# Shaping a nanobody against a YodL-like protein

The target is a YodL-like protein from Bacillaceae, possibly a single domain of it, and the binder is a 116-residue nanobody. All structures and binding changes described here come from computational prediction, with nothing observed in an experiment.

Target sequence: MLKSKRLSWSALRKKDYEIALFQTEHPRDRKGYRMVYRGIINAESHFDVVTKVFKMFNIKDLIPKNYQGRTVMSGDIIMIVDHYEKKRYYRLQSGGWTEVNRLHVC

Starting nanobody: QVQLVESGGGLVRTGGSLRLSCAASGSSDIVLRTKWYRQAPGLQREWIATISFTGRTKYASSVEGRFTGSRENEETVYLYLNNLEPEDTAVYYCEVTFLLGDPPYWGQGTQVTVSS

Folding the sequences together gives this model.
């Protein structure tokens, strides 16, 4: 899905982002996040990363075999580490992904 | 209280191999990154390897192809030292950065001695 054997405009601008997915025990909890997935997403932007992660964990055939979390839903947080080791956190809400600070995953 | 324990050093002959470990305990925080450094007598501390929380690795040119880092689990990272030469003799240190912690933590070091 994310791979192409031919170079394309999108492939030329893509880079690897290290990410973590955090979930609470219950979707409406406001604390008690735990890391349920860590991995690398090849993407062209943070928006592309979060879109790909949402698809990965909501399309049955794309879910990693050893994944122990739930599908990605409102309240879940993605941490993205960029090339310069800066970390950004995005929480899924009804209107999409909103940036939050790291204290939310404490 | 966070504790870092380096181990696996020792005396080995030229061409030998060792496995160093860096074990972090006493924290519920996630290890974001582990770096390995070494310091030979009279020299400045030299960065040699980085292992990220996803298992990505980077190496200094002086050790690339001979040393391999890997993450065993949340707490433990290994550094495999292969084809050792006397010039690899040093105290090896790990530096651990936690996701929510501010300053990195350092181990006390493990001595590696490579004889002819």
């Amino acid at each position: 899905m994310l791979k192409s054997k031919r170079l394309s405009w999108s492939a030329l601008r893509k880079k690897d982002y290290e990410i973590a997915l955090f979930q609470t025990e219950h979707p409406r909890d406001r604390k008690g996040y735990r890391m349920v997935y860590r991995g690398i997403i090849n993407a062209e932007s943070h928006f592309d990363v979060v879109t790909k992660v949402f698809k990965m964990f909501n399309i049955k055939d794309l879910i990693p075999k050893n994944y122990q979390g739930r599908t990605v839903m409102s309240g879940d947080i993605i941490m993205i580490v960029d090339h310069y080791e800066k970390k950004r956190y995005y929480r899924l809400q009804s209107g999409g992904w909103t940036e939050v600070n790291r204290l939310h995953v404490c | 209280q966070v504790q870092l324990v380096e181990s696996g050093g020792g005396l080995v002959r030229t061409g030998g191999s060792l496995r160093l470990s860096c074990a972090a305990s006493g924290s519920s925080d996630i290890v974001l990154r582990t770096k390995w450094y070494r310091q030979a007598p009279g020299l400045q501390r030299e960065w040699i390897a980085t292992i990220s929380f996803t298992g990505r690795t980077k190496y200094a040119s002086s050790v690339e192809g001979r040393f391999t880092g890997s993450r065993e689990n949340e707490e433990t990272v290994y550094l495999y030292l292969n084809n050792l030469e006397p010039e690899d003799t040093a105290v090896y240190y790990c530096e651990v950065t936690f996701l929510l912690g501010d300053p990195p933590y350092w181990g006390q070091g493990t001595q590696v001695t490579v004889s002819s």

Residues are numbered sequentially along each chain, without an antibody numbering scheme.

The starting design sits mainly against the target's strands. In CDR1, Ile30 touches target Met35, Leu32 touches Lys87, and Arg33 forms a salt bridge with Glu85. In CDR2, Ser52 and Thr54 hydrogen-bond to target Glu18, Phe53 rests among strand residues, and Arg56 lies against Glu18 and Ile40. In CDR3, Leu99 meets target Phe22, Met79 and Lys87, while Leu100 reaches Arg102 and Cys106. Framework Glu74 pairs with target Arg38, which also has the binder's like-charged Arg71 nearby.

Each mutant is made from the running best and compared with it.

## 1. R56K

Exchanging arginine for lysine at CDR2 position 56 is predicted to be damaging. Both side chains lie against target Glu18 and Ile40, so the contacts do not explain the loss. Keeping the positive charge is evidently not enough to match arginine, even beside a glutamate. The starting design remains the running best.

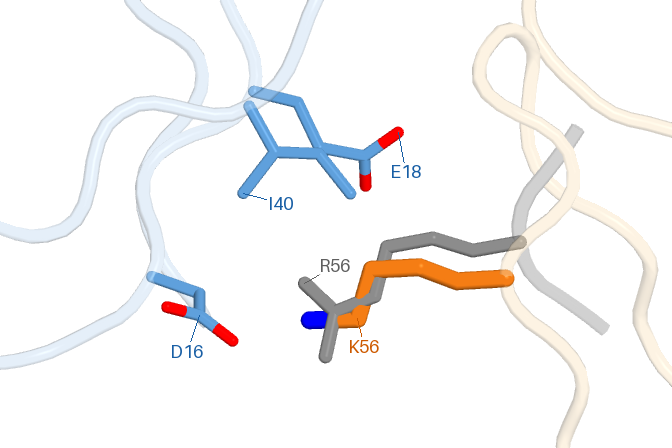
R56K is shown with target Asp16, Glu18 and Ile40, with the old side chain in gray, the new one in orange and target residues in blue. The close-ups each come from a single predicted structure, whose polar contacts are dashed; the text follows the consensus of the predictions, so the two can differ.

## 2. R33T

R33T, in CDR1, is computed to be unfavorable. Arg33 packs against target Glu85 and forms a salt bridge with it, whereas the short, neutral threonine makes no lasting contact with the target. Binder Leu99 picks up target Tyr89, but this apparently cannot make up for the lost charge pair. Arg33 stays.

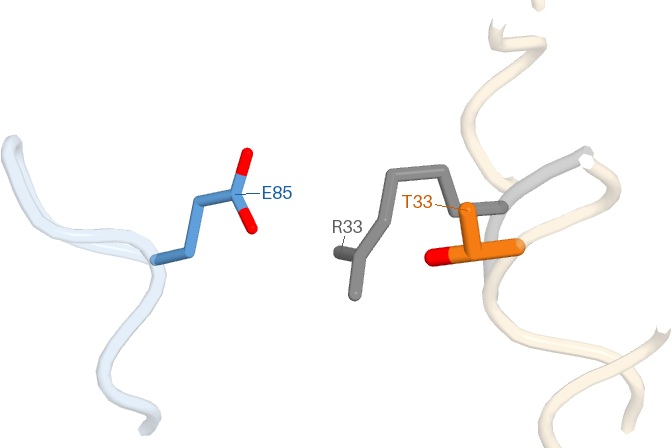
R33T is shown beside target Glu85.

## 3. F53I

Isoleucine in place of CDR2 Phe53 is predicted to be severely damaging. The phenylalanine contacts target Glu18, Ile19, Arg38, Met79 and Val81, and its backbone hydrogen-bonds to Arg38. The mutant cannot be placed reliably on the target. A likely reading is that a shorter, branched side chain cannot stand in for the flat ring, hydrophobic though both are.

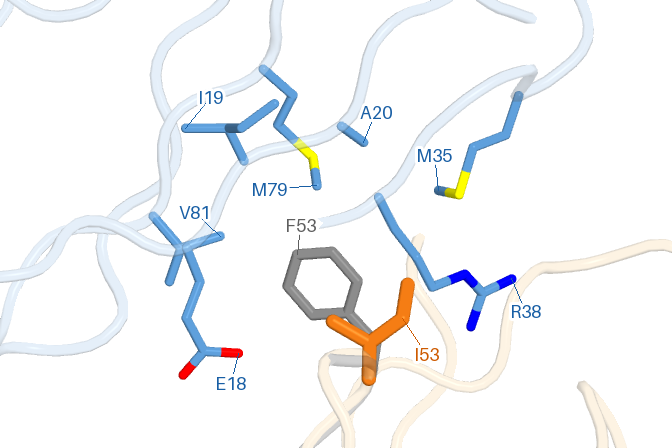
F53I is laid onto the earlier design's pose, with target Glu18, Ile19, Arg38, Met79 and Val81.

## 4. L100W

In CDR3, L100W is predicted to be advantageous. Leu100 touches target Arg102 and Cys106 and makes a backbone hydrogen bond to Arg102. Tryptophan gives up that bond but keeps both packing partners and adds Tyr89 and Val105. Its broad indole ring spans strand and helix residues, and the extra covered surface probably outweighs the lost bond. This mutant becomes the running best.

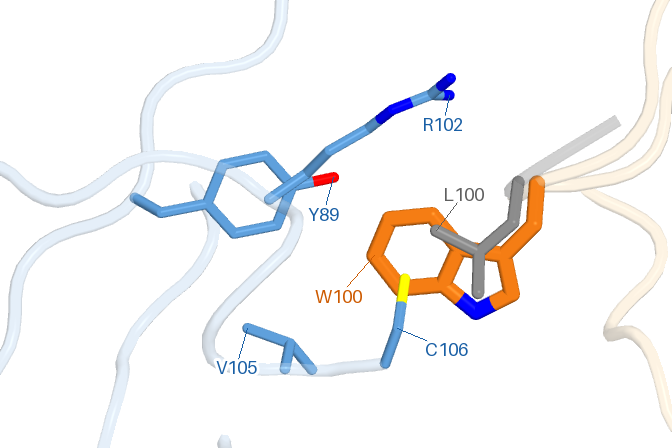
L100W is shown among target Tyr89, Arg102, Val105 and Cys106.

## 5. S52L

The CDR2 mutation S52L is computed to be strongly unfavorable. Serine hydrogen-bonds to target Glu18, and with leucine there is no dependable model of the complex. Leucine is bulkier and has no hydroxyl to offer the carboxylate, either of which could account for the result. Ser52 is retained.

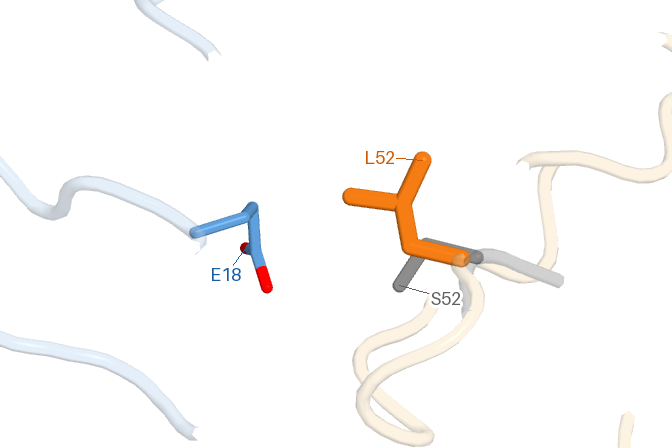
S52L is shown next to target Glu18.

## 6. R56L

Replacing CDR2 Arg56 with leucine is computed to be favorable. The target partners are still Glu18 and Ile40, so the contacts alone give no reason for the gain. Arginine forms no salt bridge here, and lysine does worse, which suggests that an uncharged side chain is a better neighbor for Ile40. R56L joins L100W in the running best.

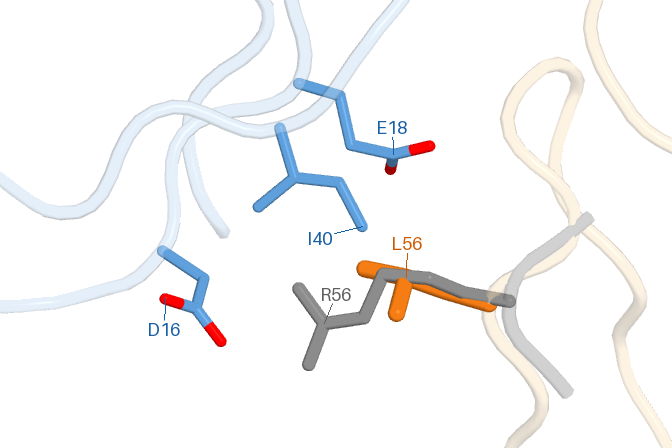
R56L is shown with target Asp16, Glu18 and Ile40.

## 7. F53L

Leucine at CDR2 position 53 is predicted to be highly damaging. It keeps the backbone hydrogen bond and packing with target Arg38, but loses the phenylalanine's contacts with Glu18, Ile19, Met79 and Val81. Binder Ile30 gains a contact with target Phe22. As with isoleucine, the aliphatic side chain seems unable to fill the space the ring occupies, and the mutation is dropped.

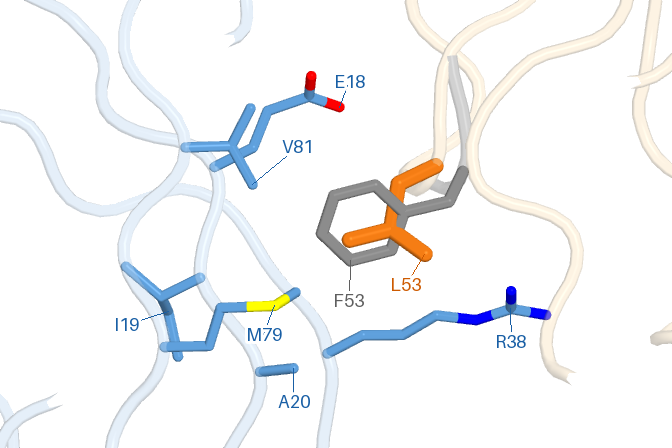
F53L is shown with target Glu18, Ile19, Ala20, Arg38, Met79 and Val81.

## 8. S52D

Aspartate in place of CDR2 Ser52 is computed to be very unfavorable. The mutant has no trustworthy bound arrangement from which to read new contacts. Chemically, it trades a hydrogen-bond donor to target Glu18 for a negative charge that would repel it. Together with the leucine result, this points to a need for the serine hydroxyl.

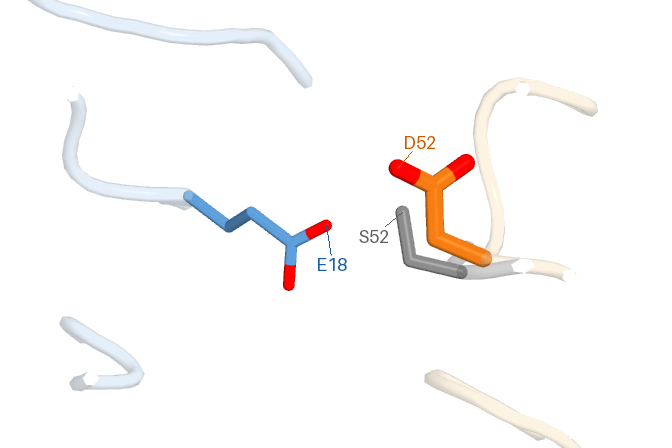
S52D is shown beside target Glu18.

## 9. S52F

S52F is also predicted to be damaging, though less so than the earlier mutations at this CDR2 position. The ring leans on target Glu18 instead of hydrogen-bonding to it. Binder Arg33 gains a salt bridge to Glu18, and Phe53 gains target Ala20 and Met35 while losing Ile19. Binder Leu56 loses Glu18.

These adjustments may soften the loss, and they show that a large residue can fit. The missing hydrogen bond is thus a better common explanation than size alone. Ser52 stays.

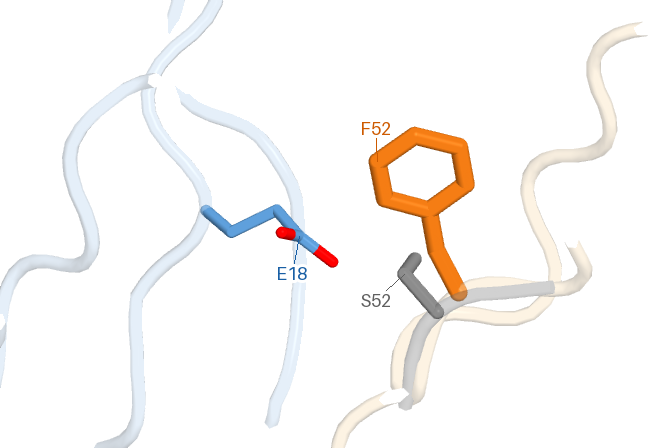
S52F is shown against target Glu18.

## 10. F53W

Enlarging CDR2 Phe53 to tryptophan is computed to be strongly unfavorable. The indole keeps target Ile19, Arg38 and Met79 and reaches Ala20 and Met35, but loses Glu18, Val81 and the backbone hydrogen bond to Arg38. Binder Leu99 gains a backbone hydrogen bond to target Lys87. The larger ring probably seats the loop differently, so being aromatic does not suffice here.

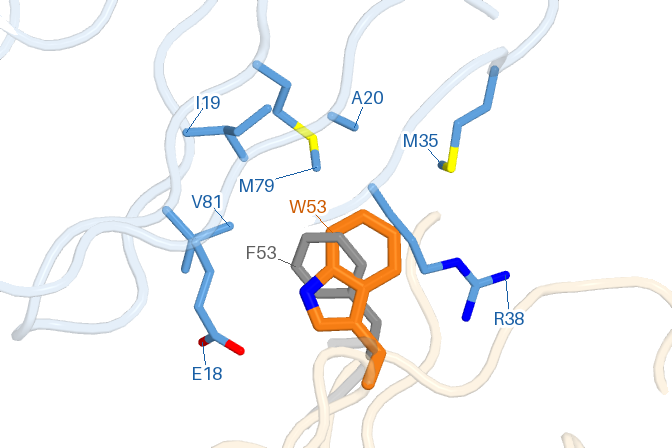
F53W is shown among target Glu18, Ile19, Ala20, Met35, Arg38, Met79 and Val81.

## 11. L32F

The CDR1 mutation L32F is predicted to be advantageous. In the running best, Leu32 only grazes target Lys87. Phenylalanine packs against both Lys87 and Val81, and binder Phe53 gains target Met35. The ring plausibly fills a gap, covering the valine and the hydrocarbon part of the lysine. The running best now carries L32F, R56L and L100W.

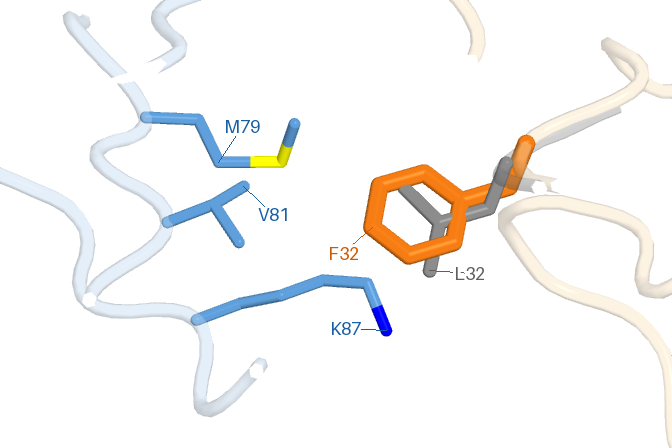
L32F is shown with target Met79, Val81 and Lys87.

## 12. F53R

Arginine at CDR2 position 53 is predicted to be severely damaging. Phe53 now contacts target Glu18, Ile19, Ala20, Met35, Arg38, Met79 and Val81, while the mutant yields no convincing bound structure. Although Glu18 is close, arginine would bring a charge into largely nonpolar surroundings and near target Arg38, which may add to the cost of losing the ring.

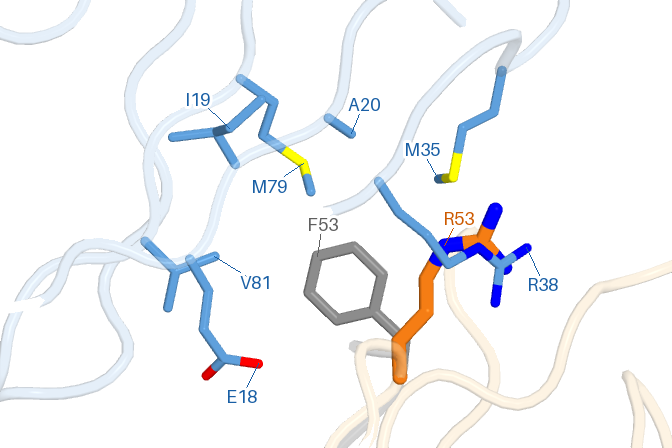
F53R is laid onto the earlier design's pose, with target Glu18, Ile19, Ala20, Met35, Arg38, Met79 and Val81.

## 13. F53L with Phe32 present

Made on the new running best, F53L is computed to be unfavorable, by a smaller margin than before. Leucine again holds only target Arg38, through packing and the backbone hydrogen bond. Binder Thr54 adds a backbone hydrogen bond to target Glu18 and packing with Arg38. Phe32, which also touches Val81, may cushion the loss, but Phe53 is still preferred.

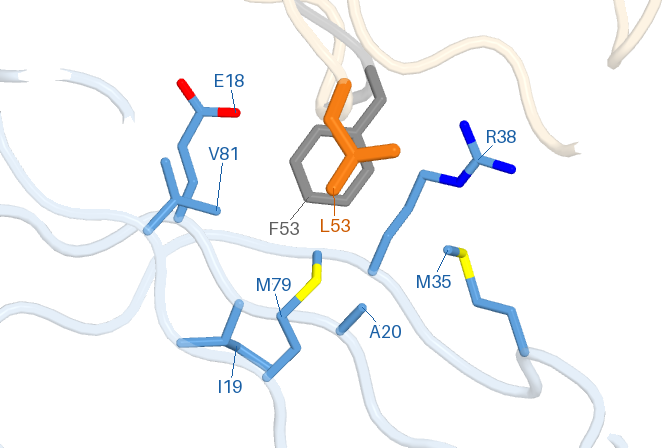
F53L is shown with target Glu18, Ile19, Ala20, Met35, Arg38, Met79 and Val81.

## 14. L56H

Histidine in place of CDR2 Leu56 is predicted to be tolerated, with essentially no change. It keeps target Ile40 and lets go of Glu18, while binder Thr54 gains a contact with target Arg38. Histidine is usually neutral, so this fits the idea that the position suits an uncharged side chain against Ile40. With no clear gain, Leu56 stays.

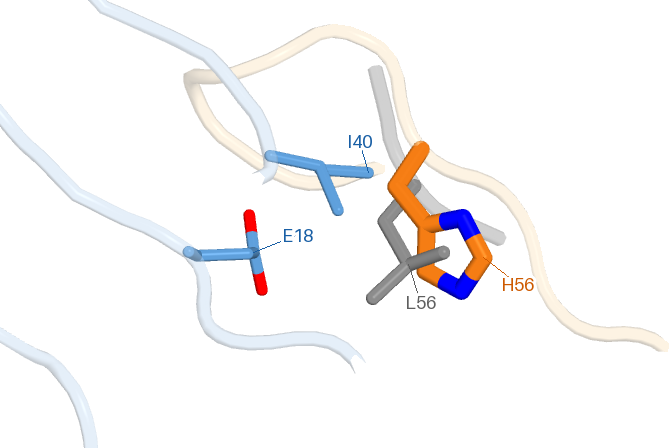
L56H is shown beside target Glu18 and Ile40.

## 15. T54E

In CDR2, T54E is computed to be unfavorable. Threonine hydrogen-bonds to target Glu18 and packs against Glu18 and Gly39. Glutamate keeps that packing, bonds to Glu18 through the backbone, touches Ile40 and Arg38, and forms a salt bridge with Arg38. Elsewhere, binder Phe32 gains target Glu85, and Ser52 and Leu56 reach target Tyr84. Binder Arg33 loses its packing with Glu85, and Leu99 with Lys87.

The new contacts do not add up to a better design, perhaps because a carboxylate replaces a hydroxyl beside the negative Glu18. Thr54 is kept.

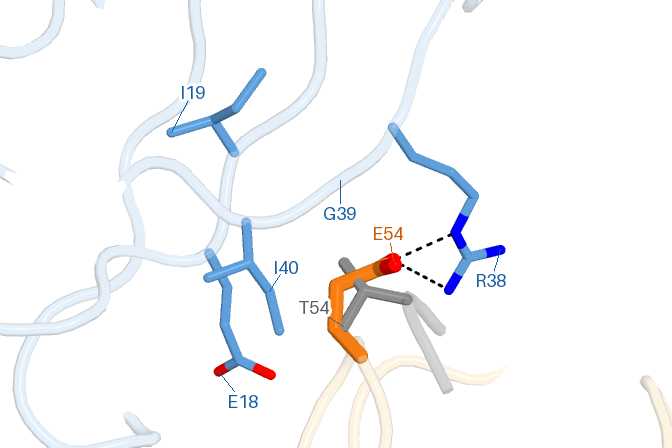
T54E is shown with target Glu18, Ile19, Arg38, Gly39 and Ile40.

## 16. F32M

Methionine at CDR1 position 32 is predicted to be damaging. It keeps target Lys87 but trades Val81 for Met79. Binder Phe53 also loses target Met35, and Trp100 loses Phe22 and Tyr89. Neither leucine nor methionine matches phenylalanine here, suggesting that the rigid ring both reaches Val81 and helps the other loops settle. Phe32 stays.

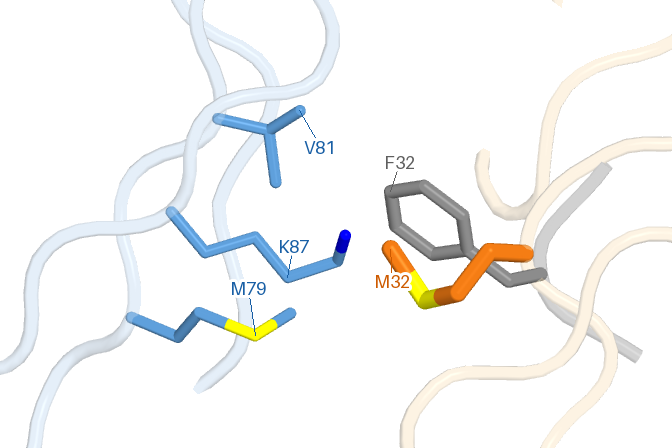
F32M is shown with target Met79, Val81 and Lys87.

## 17. L99E

The CDR3 mutation L99E is computed to be very unfavorable. Leucine packs against target Met79 and Lys87. Glutamate keeps Met79 and gains packing and a salt bridge with Arg102, a hydrogen bond to Tyr89 and a backbone hydrogen bond to Lys87. However, binder Trp100 loses target Phe22 and Tyr89, and Phe53 loses Met35. The polar gains probably cannot repay the disturbed packing and the cost of stripping water from a charge beside Met79.

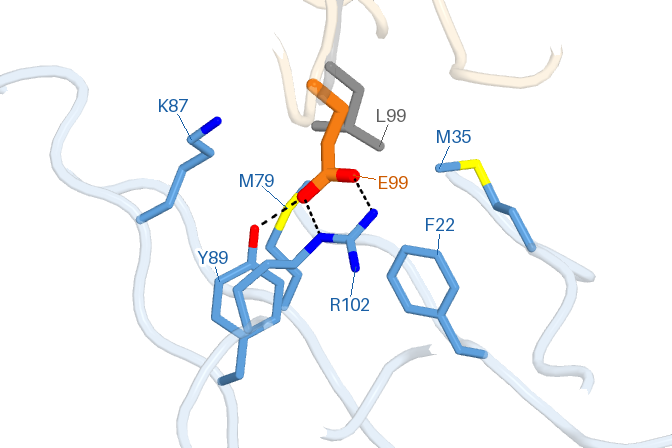
L99E is shown among target Phe22, Met35, Met79, Lys87, Tyr89 and Arg102.

## 18. F53S

Shrinking CDR2 Phe53 to serine is predicted to be highly damaging. Serine keeps the backbone hydrogen bond to target Arg38 and bonds to Glu18 through both backbone and side chain, but the ring's packing is gone and the nanobody shifts on the target. Binder Phe32 leaves Lys87 for Glu18, Ala20 and Met79, while Ile30 loses Met35 and Arg33 loses its packing with Glu85. Phe32 seems to move toward the vacated space, consistent with Phe53 anchoring the whole arrangement.

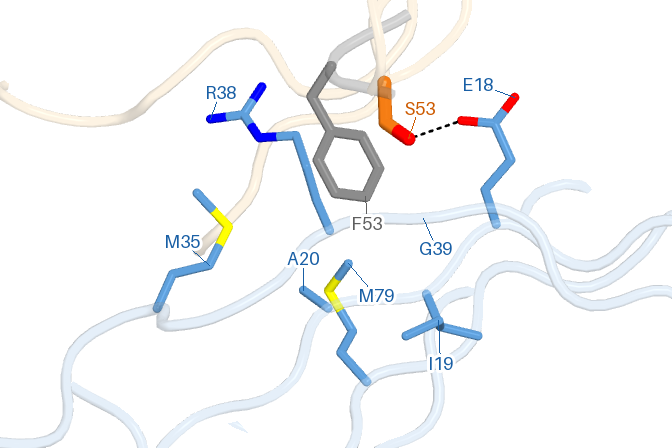
F53S is shown with target Glu18, Ile19, Ala20, Met35, Arg38, Gly39 and Met79.

## The resulting design

The best design overall carries L32F, R56L and L100W. It is predicted to bind far better than the starting nanobody, and its interface is modelled with confidence.

Final nanobody: QVQLVESGGGLVRTGGSLRLSCAASGSSDIVFRTKWYRQAPGLQREWIATISFTGLTKYASSVEGRFTGSRENEETVYLYLNNLEPEDTAVYYCEVTFLWGDPPYWGQGTQVTVSS

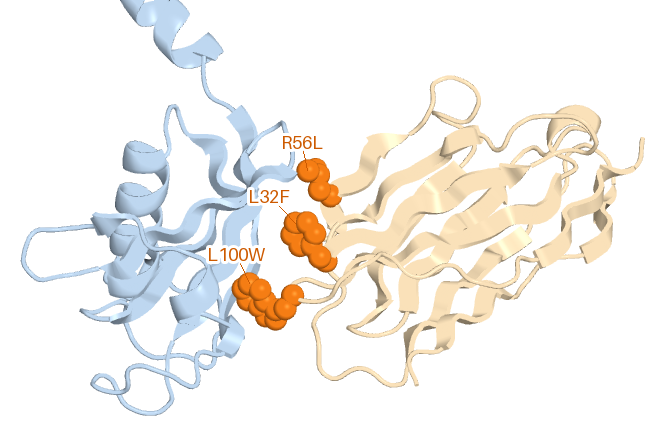
The whole final complex is shown with the target in pale blue, the binder in pale orange and the side chains that differ from the start as orange spheres.

## What this target wants from a binder

The predictions favor a nonpolar core built around binder Phe53, which covers target Ile19, Ala20, Met35, Met79 and Val81 while its backbone bonds to Arg38. The fit appears specific, since aliphatic, larger aromatic, charged and small polar replacements all fare worse.

Around that core, they favor phenylalanine at binder position 32 against target Val81 and Lys87, leucine at 99 against Met79 and Lys87, and tryptophan at 100 across Phe22, Tyr89, Arg102, Val105 and Cys106. Position 56, beside target Ile40, does best with leucine or histidine and less well with arginine or lysine.

The polar contacts the predictions favor keeping are the hydrogen bonds from binder Ser52 and Thr54 to target Glu18, and the salt bridge from Arg33 to Glu85. They weigh against acidic residues at binder positions 52, 54 and 99, even where a new salt bridge forms. The computed gains all come from hydrophobic side chains placed around an intact Phe53 anchor.